# Minibinder substitutions against a YCII-related domain

An aspartate on one of the target's helices is the landmark of this site, paired with arginines of the starting binder and lying near a stretch of β-sheet. The target is a YCII-related domain-containing protein from Actinomycetes, possibly one domain of it, and the binder is a 72-residue minibinder. All structures and binding outcomes here are computed predictions, not measurements.

Target sequence: MRYMILISTDADAAKQWDEDPTVFDDAHRRLSIELQRTGELVDGNELDPDDATVIGTHRGQVLSMRGPFTEGVEVVGGYYVVDVAAQERAVEIAGMLAETRFSPVEIRRLMH

Starting binder: GVVEEVLRIIRSLPEEEAVREIKDILRRQGFPEAIRVLREIARREGVELEFDDQNPLALRAQIRDLVREVNA

A model of the two together, with the target as the first chain:
Amino acid sequence: MRYMILISTDADAAKQWDEDPTVFDDAHRRLSIELQRTGELVDGNELDPDDATVIGTHRGQVLSMRGPFTEGVEVVGGYYVVDVAAQERAVEIAGMLAETRFSPVEIRRLMH
Amino acid sequence: GVVEEVLRIIRSLPEEEAVREIKDILRRQGFPEAIRVLREIARREGVELEFDDQNPLALRAQIRDLVREVNA
């Protein structure tokens, strides 16, 4: 089963990251070692929290706006896609992230 | 080249500034090339480190490991 792990951030979480980046680095390093050992990592990357564009249409016209789609200032700052035996394992992997202390980490199952 | 630039930064800046500057340089190279540069510096400096080439989210952590080991 494949799950996307969505790592959100906001201005407050980003400030905490800047003040103590080693906590976040250490968690990602440990996760990297674990997923390399198990072969569960499908994909992952950082997403630029300041470079988001929302595209929509109105009366057949494409419209675009900078910024996140959702109200507020939370944005997705990174993701993992993992191939795991059960949802509980995806929850366990997400729980290794230091980001869970400061902002939500969301898990969604890939339908294909 | 990029290897010499990164090594100069490792040797001249405090750890946090070096990590930030190096990450900015390497993300412009693309992830495979970023890892190749880290491996080459480790080879030149005689540093024993293993680099994960599958997880871009761990890039900054691996840059930090290299900075620490070269300056150890």

Each design is built on the best design so far and compared with it. Substitutions are always in the binder.

## Val37→Ile + Leu57→Phe

Val37 has no steady target contact, while Leu57, on the binder's fourth helix, rests against target His28, Gly44, Asn45, Glu46 and Tyr80. The predicted outcome is no real change in binding. The larger phenyl ring also reaches target Ile7, Gly78 and Tyr79, so there appears to be room for it, but the extra contact brings no evident gain.

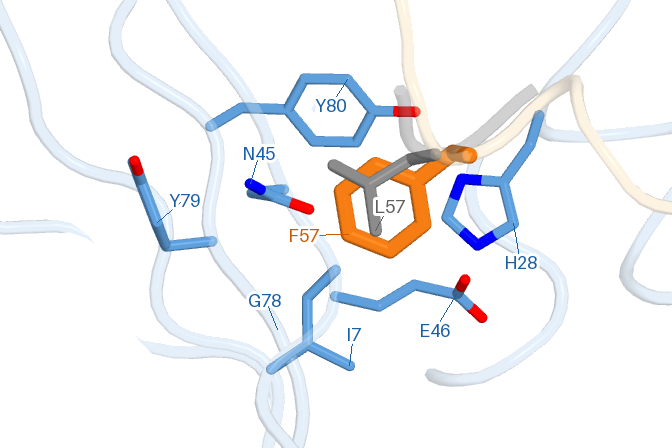
Leu57→Phe beside target Ile7, His28, Glu46 and Tyr80, with the old side chain gray, the new one orange and target residues blue. Throughout, dashed lines are the polar contacts of just the one model drawn; the text counts only contacts that most of the models share.

## Asn55→Ala + Leu57→Phe

Loop residue Asn55 lies against target Ser32 and Leu41 and hydrogen-bonds to Tyr80; Leu57 sits by the sheet. The pair is predicted to leave the binder holding about as tightly. Ala55 loses the hydrogen bond, which Phe57's wider contact or a new salt bridge from binder Arg27 to target Asp48 may offset.

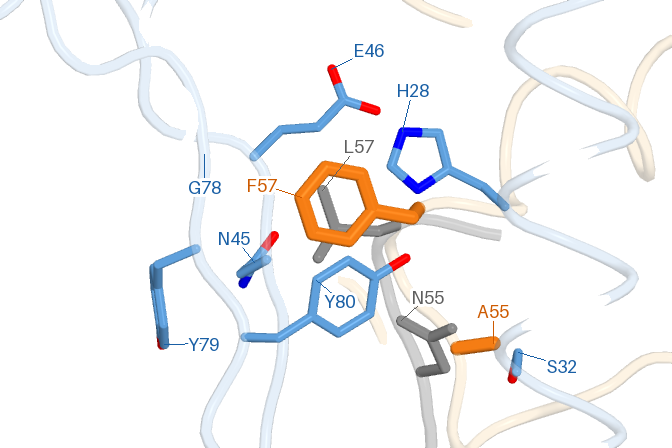
Leu57→Phe + Asn55→Ala with target His28, Ser32 and Tyr80.

## Arg60→Met + Asp65→Ser

On the fourth helix, Arg60 forms a salt bridge with target Asp25 and leans on Trp17 and Pro21, while Asp65 pairs with target Arg29. The computed verdict is detrimental. Both neutral replacements only graze the target, and the lost charge pairing is the likely cause.

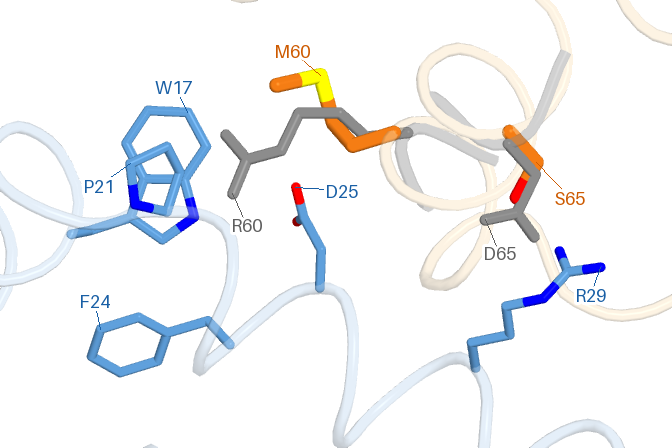
Arg60→Met + Asp65→Ser near target Trp17, Asp25 and Arg29.

## Glu21→Arg + Gln54→His + Leu57→Phe

Glu21, on the second helix, has no steady target contact, loop residue Gln54 brushes target Leu41, and Leu57 lies against the sheet. Predicted binding is weaker. His54 hydrogen-bonds to target Gln36, Phe57 spreads as before and binder Asn55 leaves target Leu41. These contacts hardly explain the loss; the charge reversal at 21 may act indirectly.

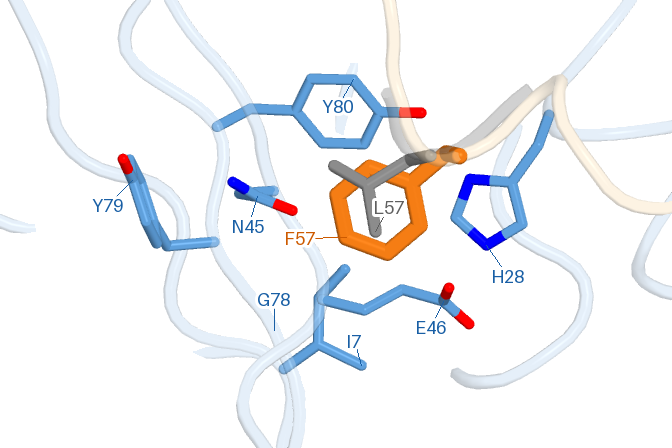
Leu57→Phe among target Ile7, His28, Asn45 and Tyr80.

## Leu57→Met + Arg64→Asn

Leu57 sits between target His28 and the sheet, and Arg64, further along its helix, touches target Thr22 and pairs with Asp25. The modelled interface is plausibly less stable, and the binder cannot be placed reliably. Losing a charge partner for Asp25 could be responsible, as could the more flexible methionine.

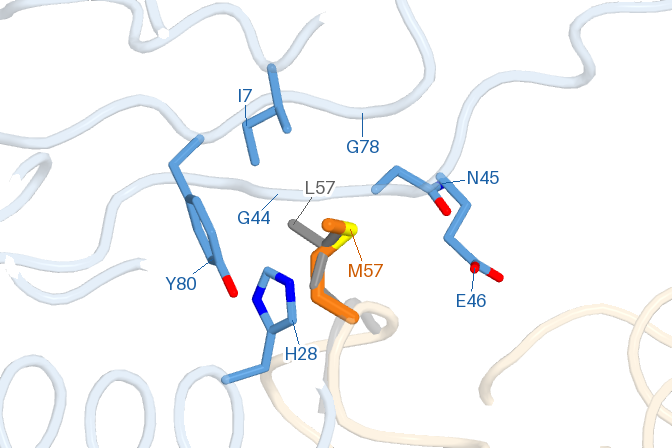
Leu57→Met with target His28, Gly44, Glu46 and Tyr80.

## Gln54→His + Leu57→Phe + Gln62→Asp

Gln54 grazes target Leu41, Leu57 meets the sheet, and Gln62, on the fourth helix, has no steady target contact. The predicted outcome is a gain in binding, and all three substitutions carry forward. His54 hydrogen-bonds to target Gln36, Phe57 covers more of the sheet, and Asp62 forms a salt bridge with target Arg29. The same His54 and Phe57 fare worse alongside Arg21, so the new charge pair may matter, although the comparison also involves position 21.

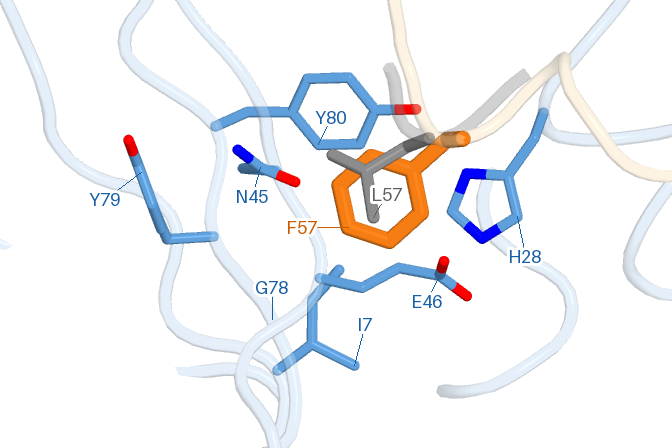
Leu57→Phe against target Ile7, Gly78, Tyr79 and Tyr80.

## Glu21→Arg + Ala61→Ser

Glu21 makes no lasting target contact, and Ala61, on the fourth helix, has a backbone hydrogen bond with target Arg29. In the prediction, the pair leaves the binder holding far less tightly. Ser61 keeps that bond and Arg21 gains no partner, so the contacts do not account for the drop.

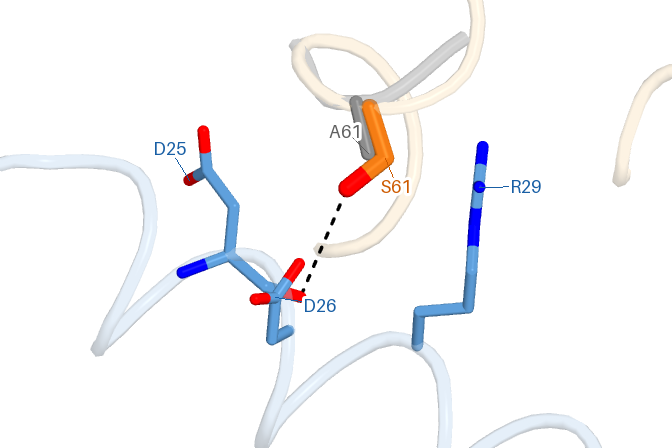
Ala61→Ser beside target Asp25, Asp26 and Arg29.

## Lys23→Pro + Phe57→Tyr

Lys23, on the second helix, forms a salt bridge with target Glu46, and Phe57 covers the sheet. The computed verdict is inconsequential. Tyr57 keeps most of the ring's contacts. Pro23 gives up the salt bridge, but binder Arg60 now pairs with Glu46, which may compensate.

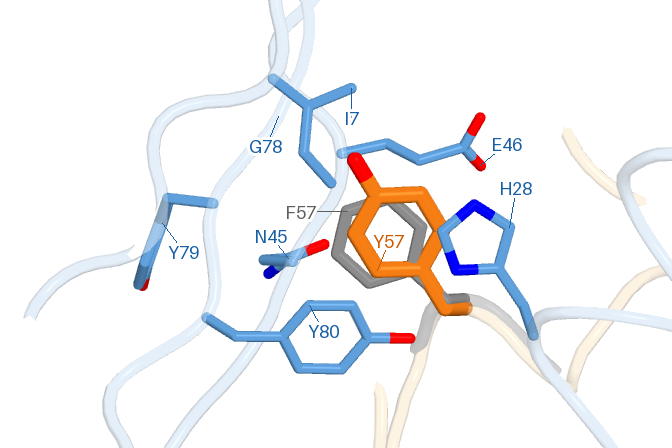
Phe57→Tyr with target His28, Glu46 and Tyr80.

## Arg27→Glu + Arg60→Met

Arg27, on the second helix, pairs with Asp48 in a target loop, and Arg60 pairs with target Asp25 beside Trp17. Predicted binding is much weaker, with no dependable placement of the binder. Both salt bridges become impossible, and Glu27 would probably repel Asp48.

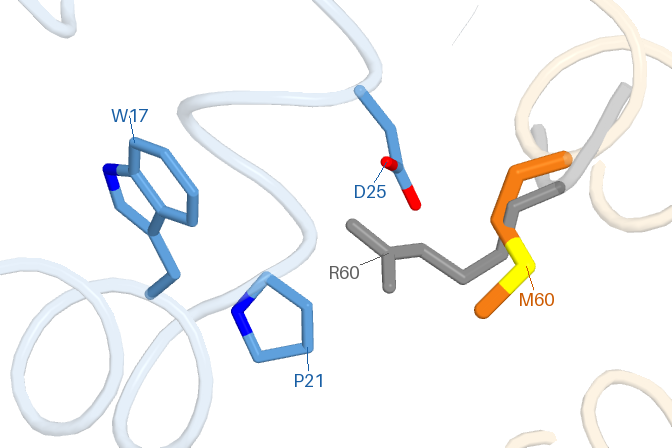
Arg60→Met near target Trp17, Pro21 and Asp25.

## His54→Asn + Arg60→Leu

His54 hydrogen-bonds to target Gln36, and Arg60 contacts target Trp17 and Asp25. The modelled interface is plausibly far less stable, and the binder's position is uncertain. Leucine offers the Asp25 carboxylate neither a charge nor a side-chain hydrogen bond, a likely cost, though Asn54 may contribute.

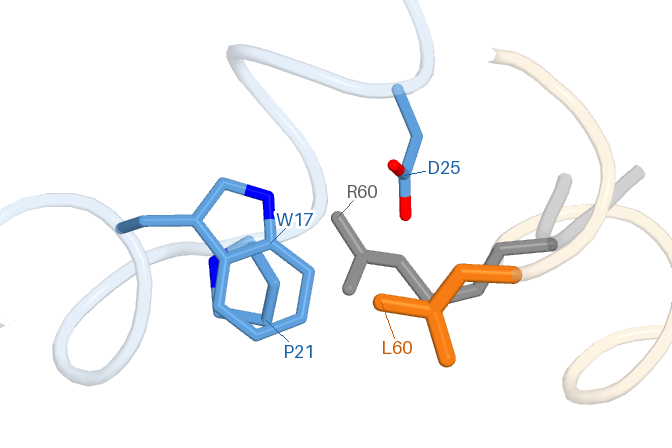
Arg60→Leu beside target Trp17, Pro21 and Asp25.

## Arg60→Trp + Arg64→Ser

Both arginines, a helical turn apart, form salt bridges with target Asp25. The predicted outcome is a large loss of binding, and no reliable complex emerges. A bulky indole and a short serine probably leave Asp25 poorly partnered.

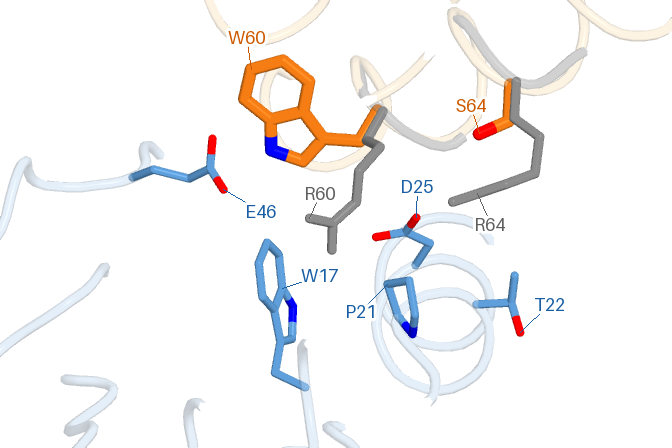
Arg60→Trp + Arg64→Ser laid onto the earlier design's pose, with target Trp17, Thr22 and Asp25.

## Lys23→Asn + His54→Leu

Lys23 pairs with target Glu46, and His54 hydrogen-bonds to target Gln36. The pair probably leaves the binder holding less tightly, as modelled. Asn23 has no steady contact, and Leu54 touches Gln36 but cannot hydrogen-bond to it. Unlike in the Pro23 design, Arg60 does not take over Glu46, so either lost interaction could matter.

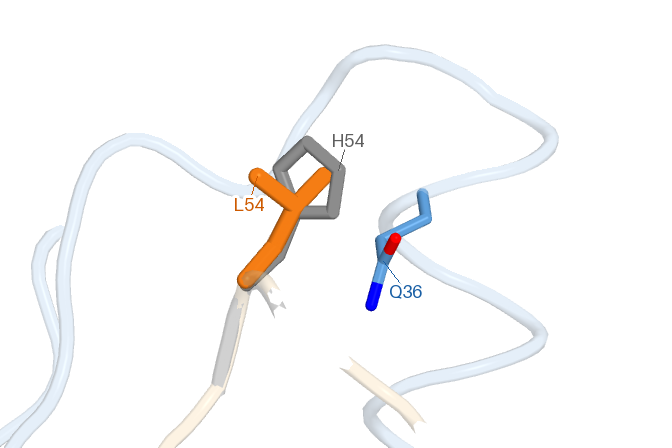
His54→Leu next to target Gln36.

## Phe57→Ala + Arg60→Thr

Phe57 fills the space between target His28 and the sheet, and Arg60 reaches target Trp17 and Asp25. The computed verdict is strongly detrimental, with no trustworthy binding position. Alanine likely leaves a gap, while threonine may be too short to engage Asp25.

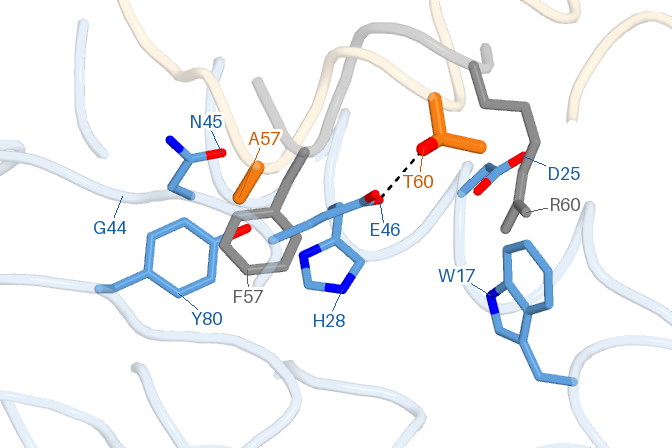
Phe57→Ala + Arg60→Thr with target Asp25, His28 and Tyr80.

## Lys23→Trp + Ala61→Gln

Lys23 pairs with target Glu46, and the backbone of Ala61 bonds to target Arg29. Predicted binding is far weaker, and the binder's placement is unresolved. Both replacements add bulk, so crowding is plausible, particularly where Ala61 approaches the target helix.

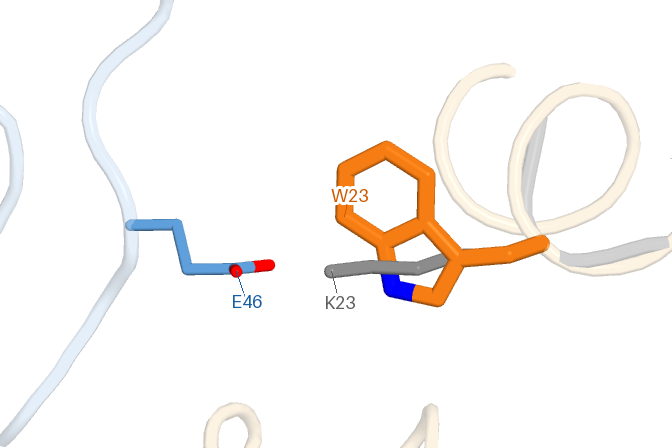
Lys23→Trp laid onto the earlier design's pose, beside target Glu46.

## Phe57→Val + Arg60→Val

Phe57 lies on the sheet, and Arg60 pairs with target Asp25. The modelled interface is plausibly much less stable, and no convincing arrangement is found. Valine is short, nonpolar and a poor helix former, so it probably replaces neither residue's contacts.

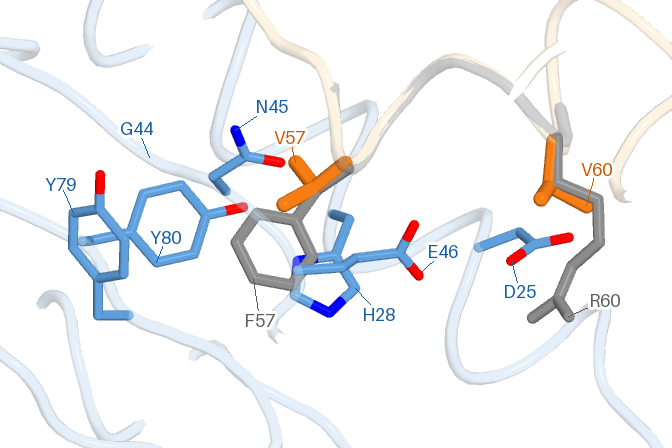
Phe57→Val + Arg60→Val laid onto the earlier design's pose, with target Asp25, His28 and Tyr80.

## Phe57→Gln + Arg60→Asn

Phe57 touches target His28 and the strands bearing Asn45 and Tyr79, while Arg60 contacts target Trp17 and Asp25. The predicted outcome is a gain in binding, and both substitutions carry forward. Gln57 still rests against His28 and Tyr80, and its amide hydrogen-bonds to the backbone of Asn45 and Tyr79, plausibly satisfying polar groups that a phenyl ring can only cover. Asn60 hydrogen-bonds to Asp25, which may explain why losing the arginine is tolerable here.

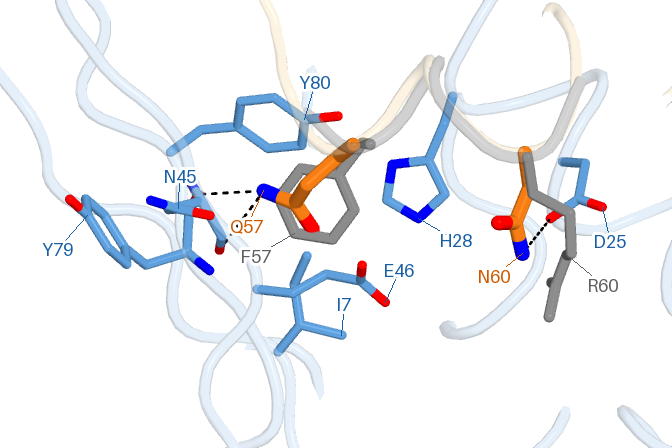
Phe57→Gln + Arg60→Asn with target Asp25, Asn45 and Tyr79.

## Lys23→His + Asn60→Arg

Lys23 is the binder's partner for target Glu46, and Asn60 hydrogen-bonds to target Asp25. The pair is predicted to leave the binder holding more tightly, and both carry forward. His23 only brushes Glu46, but Arg60 forms salt bridges with both Asp25 and Glu46 and lies against Trp17. Linking these acids with a single side chain probably helps, and removing the lysine may free Glu46, as with Pro23.

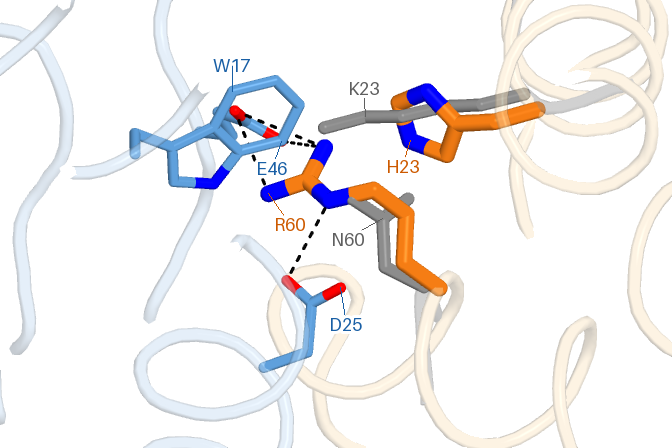
Asn60→Arg + Lys23→His with target Trp17, Asp25 and Glu46.

## Glu48→Asp + Gln57→Phe + Ala61→Ser

The binder's loop residue Glu48 has no steady target contact, Gln57 bonds to the sheet's backbone, and Ala61 sits against target Asp25 and Arg29. The computed verdict is detrimental. Position 48 still has no partner, and Ser61 adds a hydrogen bond to the backbone of target Asp25. Phe57 covers more surface but forfeits the glutamine's hydrogen bonds, a plausible cost.

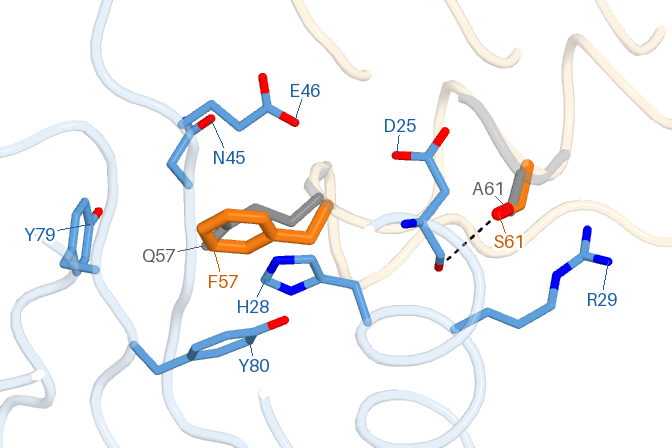
Gln57→Phe + Ala61→Ser with target Asp25, Arg29, Asn45 and Tyr79.

## Val37→Ile + Gln57→Phe + Ala61→Ser

Val37, on the third helix, has no steady target contact; Gln57 bonds to target Asn45 and Tyr79, and Ala61 meets the target helix. Predicted binding is weaker. Ile37 gains no partner, Phe57 and Ser61 behave much as in the previous design, and binder Asn55 again loses its packing against target Tyr80. The repeat implicates the shared pair without separating its members.

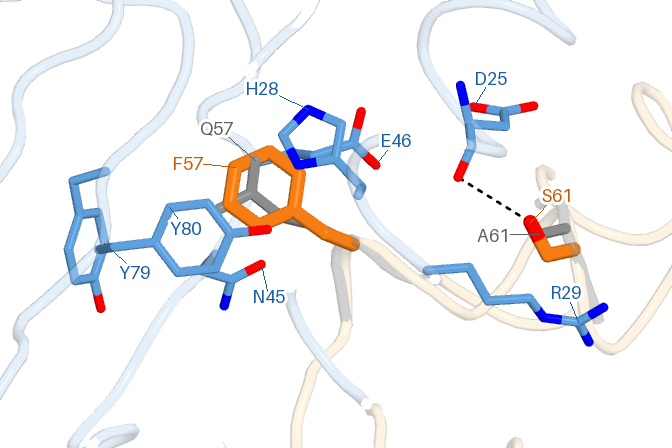
Gln57→Phe + Ala61→Ser near target His28, Arg29 and Tyr80.

## The best design and what the target favors

The best design overall comes from the Lys23→His + Asn60→Arg step and differs from the start by Lys23→His + Gln54→His + Leu57→Gln + Gln62→Asp. It is predicted to bind far better than the start, with a confidently modelled interface.

Final binder: GVVEEVLRIIRSLPEEEAVREIHDILRRQGFPEAIRVLREIARREGVELEFDDHNPQALRADIRDLVREVNA

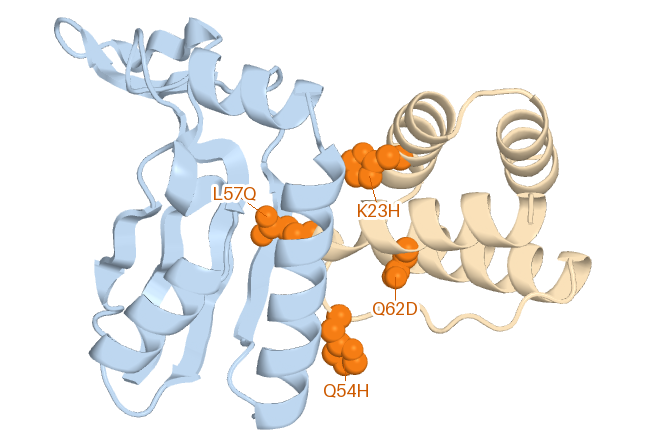
The final complex, with the target pale blue, the binder pale orange and side chains that differ from the start as orange spheres.

The predictions favor an interface carried by the binder's fourth helix and the loop before it, although no substitution is tested alone. At 57 they favor glutamine, which fills the space by target His28 and Tyr80 while hydrogen-bonding to the sheet's backbone; leucine and aromatic rings are accommodated. Arginines at 60 and 64 suit target Asp25, with Arg60 also reaching Glu46, and asparagine is workable at 60 alongside Gln57. Aspartates at 62 and 65 suit target Arg29.

Around this core, the favored design has His54 and Asp52 hydrogen-bonding to target Gln36, Arg27 pairing with target Asp48, and a small alanine at 61. Lys23 appears dispensable when Arg60 takes over Glu46.

The predictions argue against hydrophobic residues at 60, very short side chains at 57, anything larger than alanine at 61, and charge reversals at 21 or 27, each seen only in combination with other changes. Matching the target's charges and hydrogen-bonding groups appears to count for more than covering extra surface.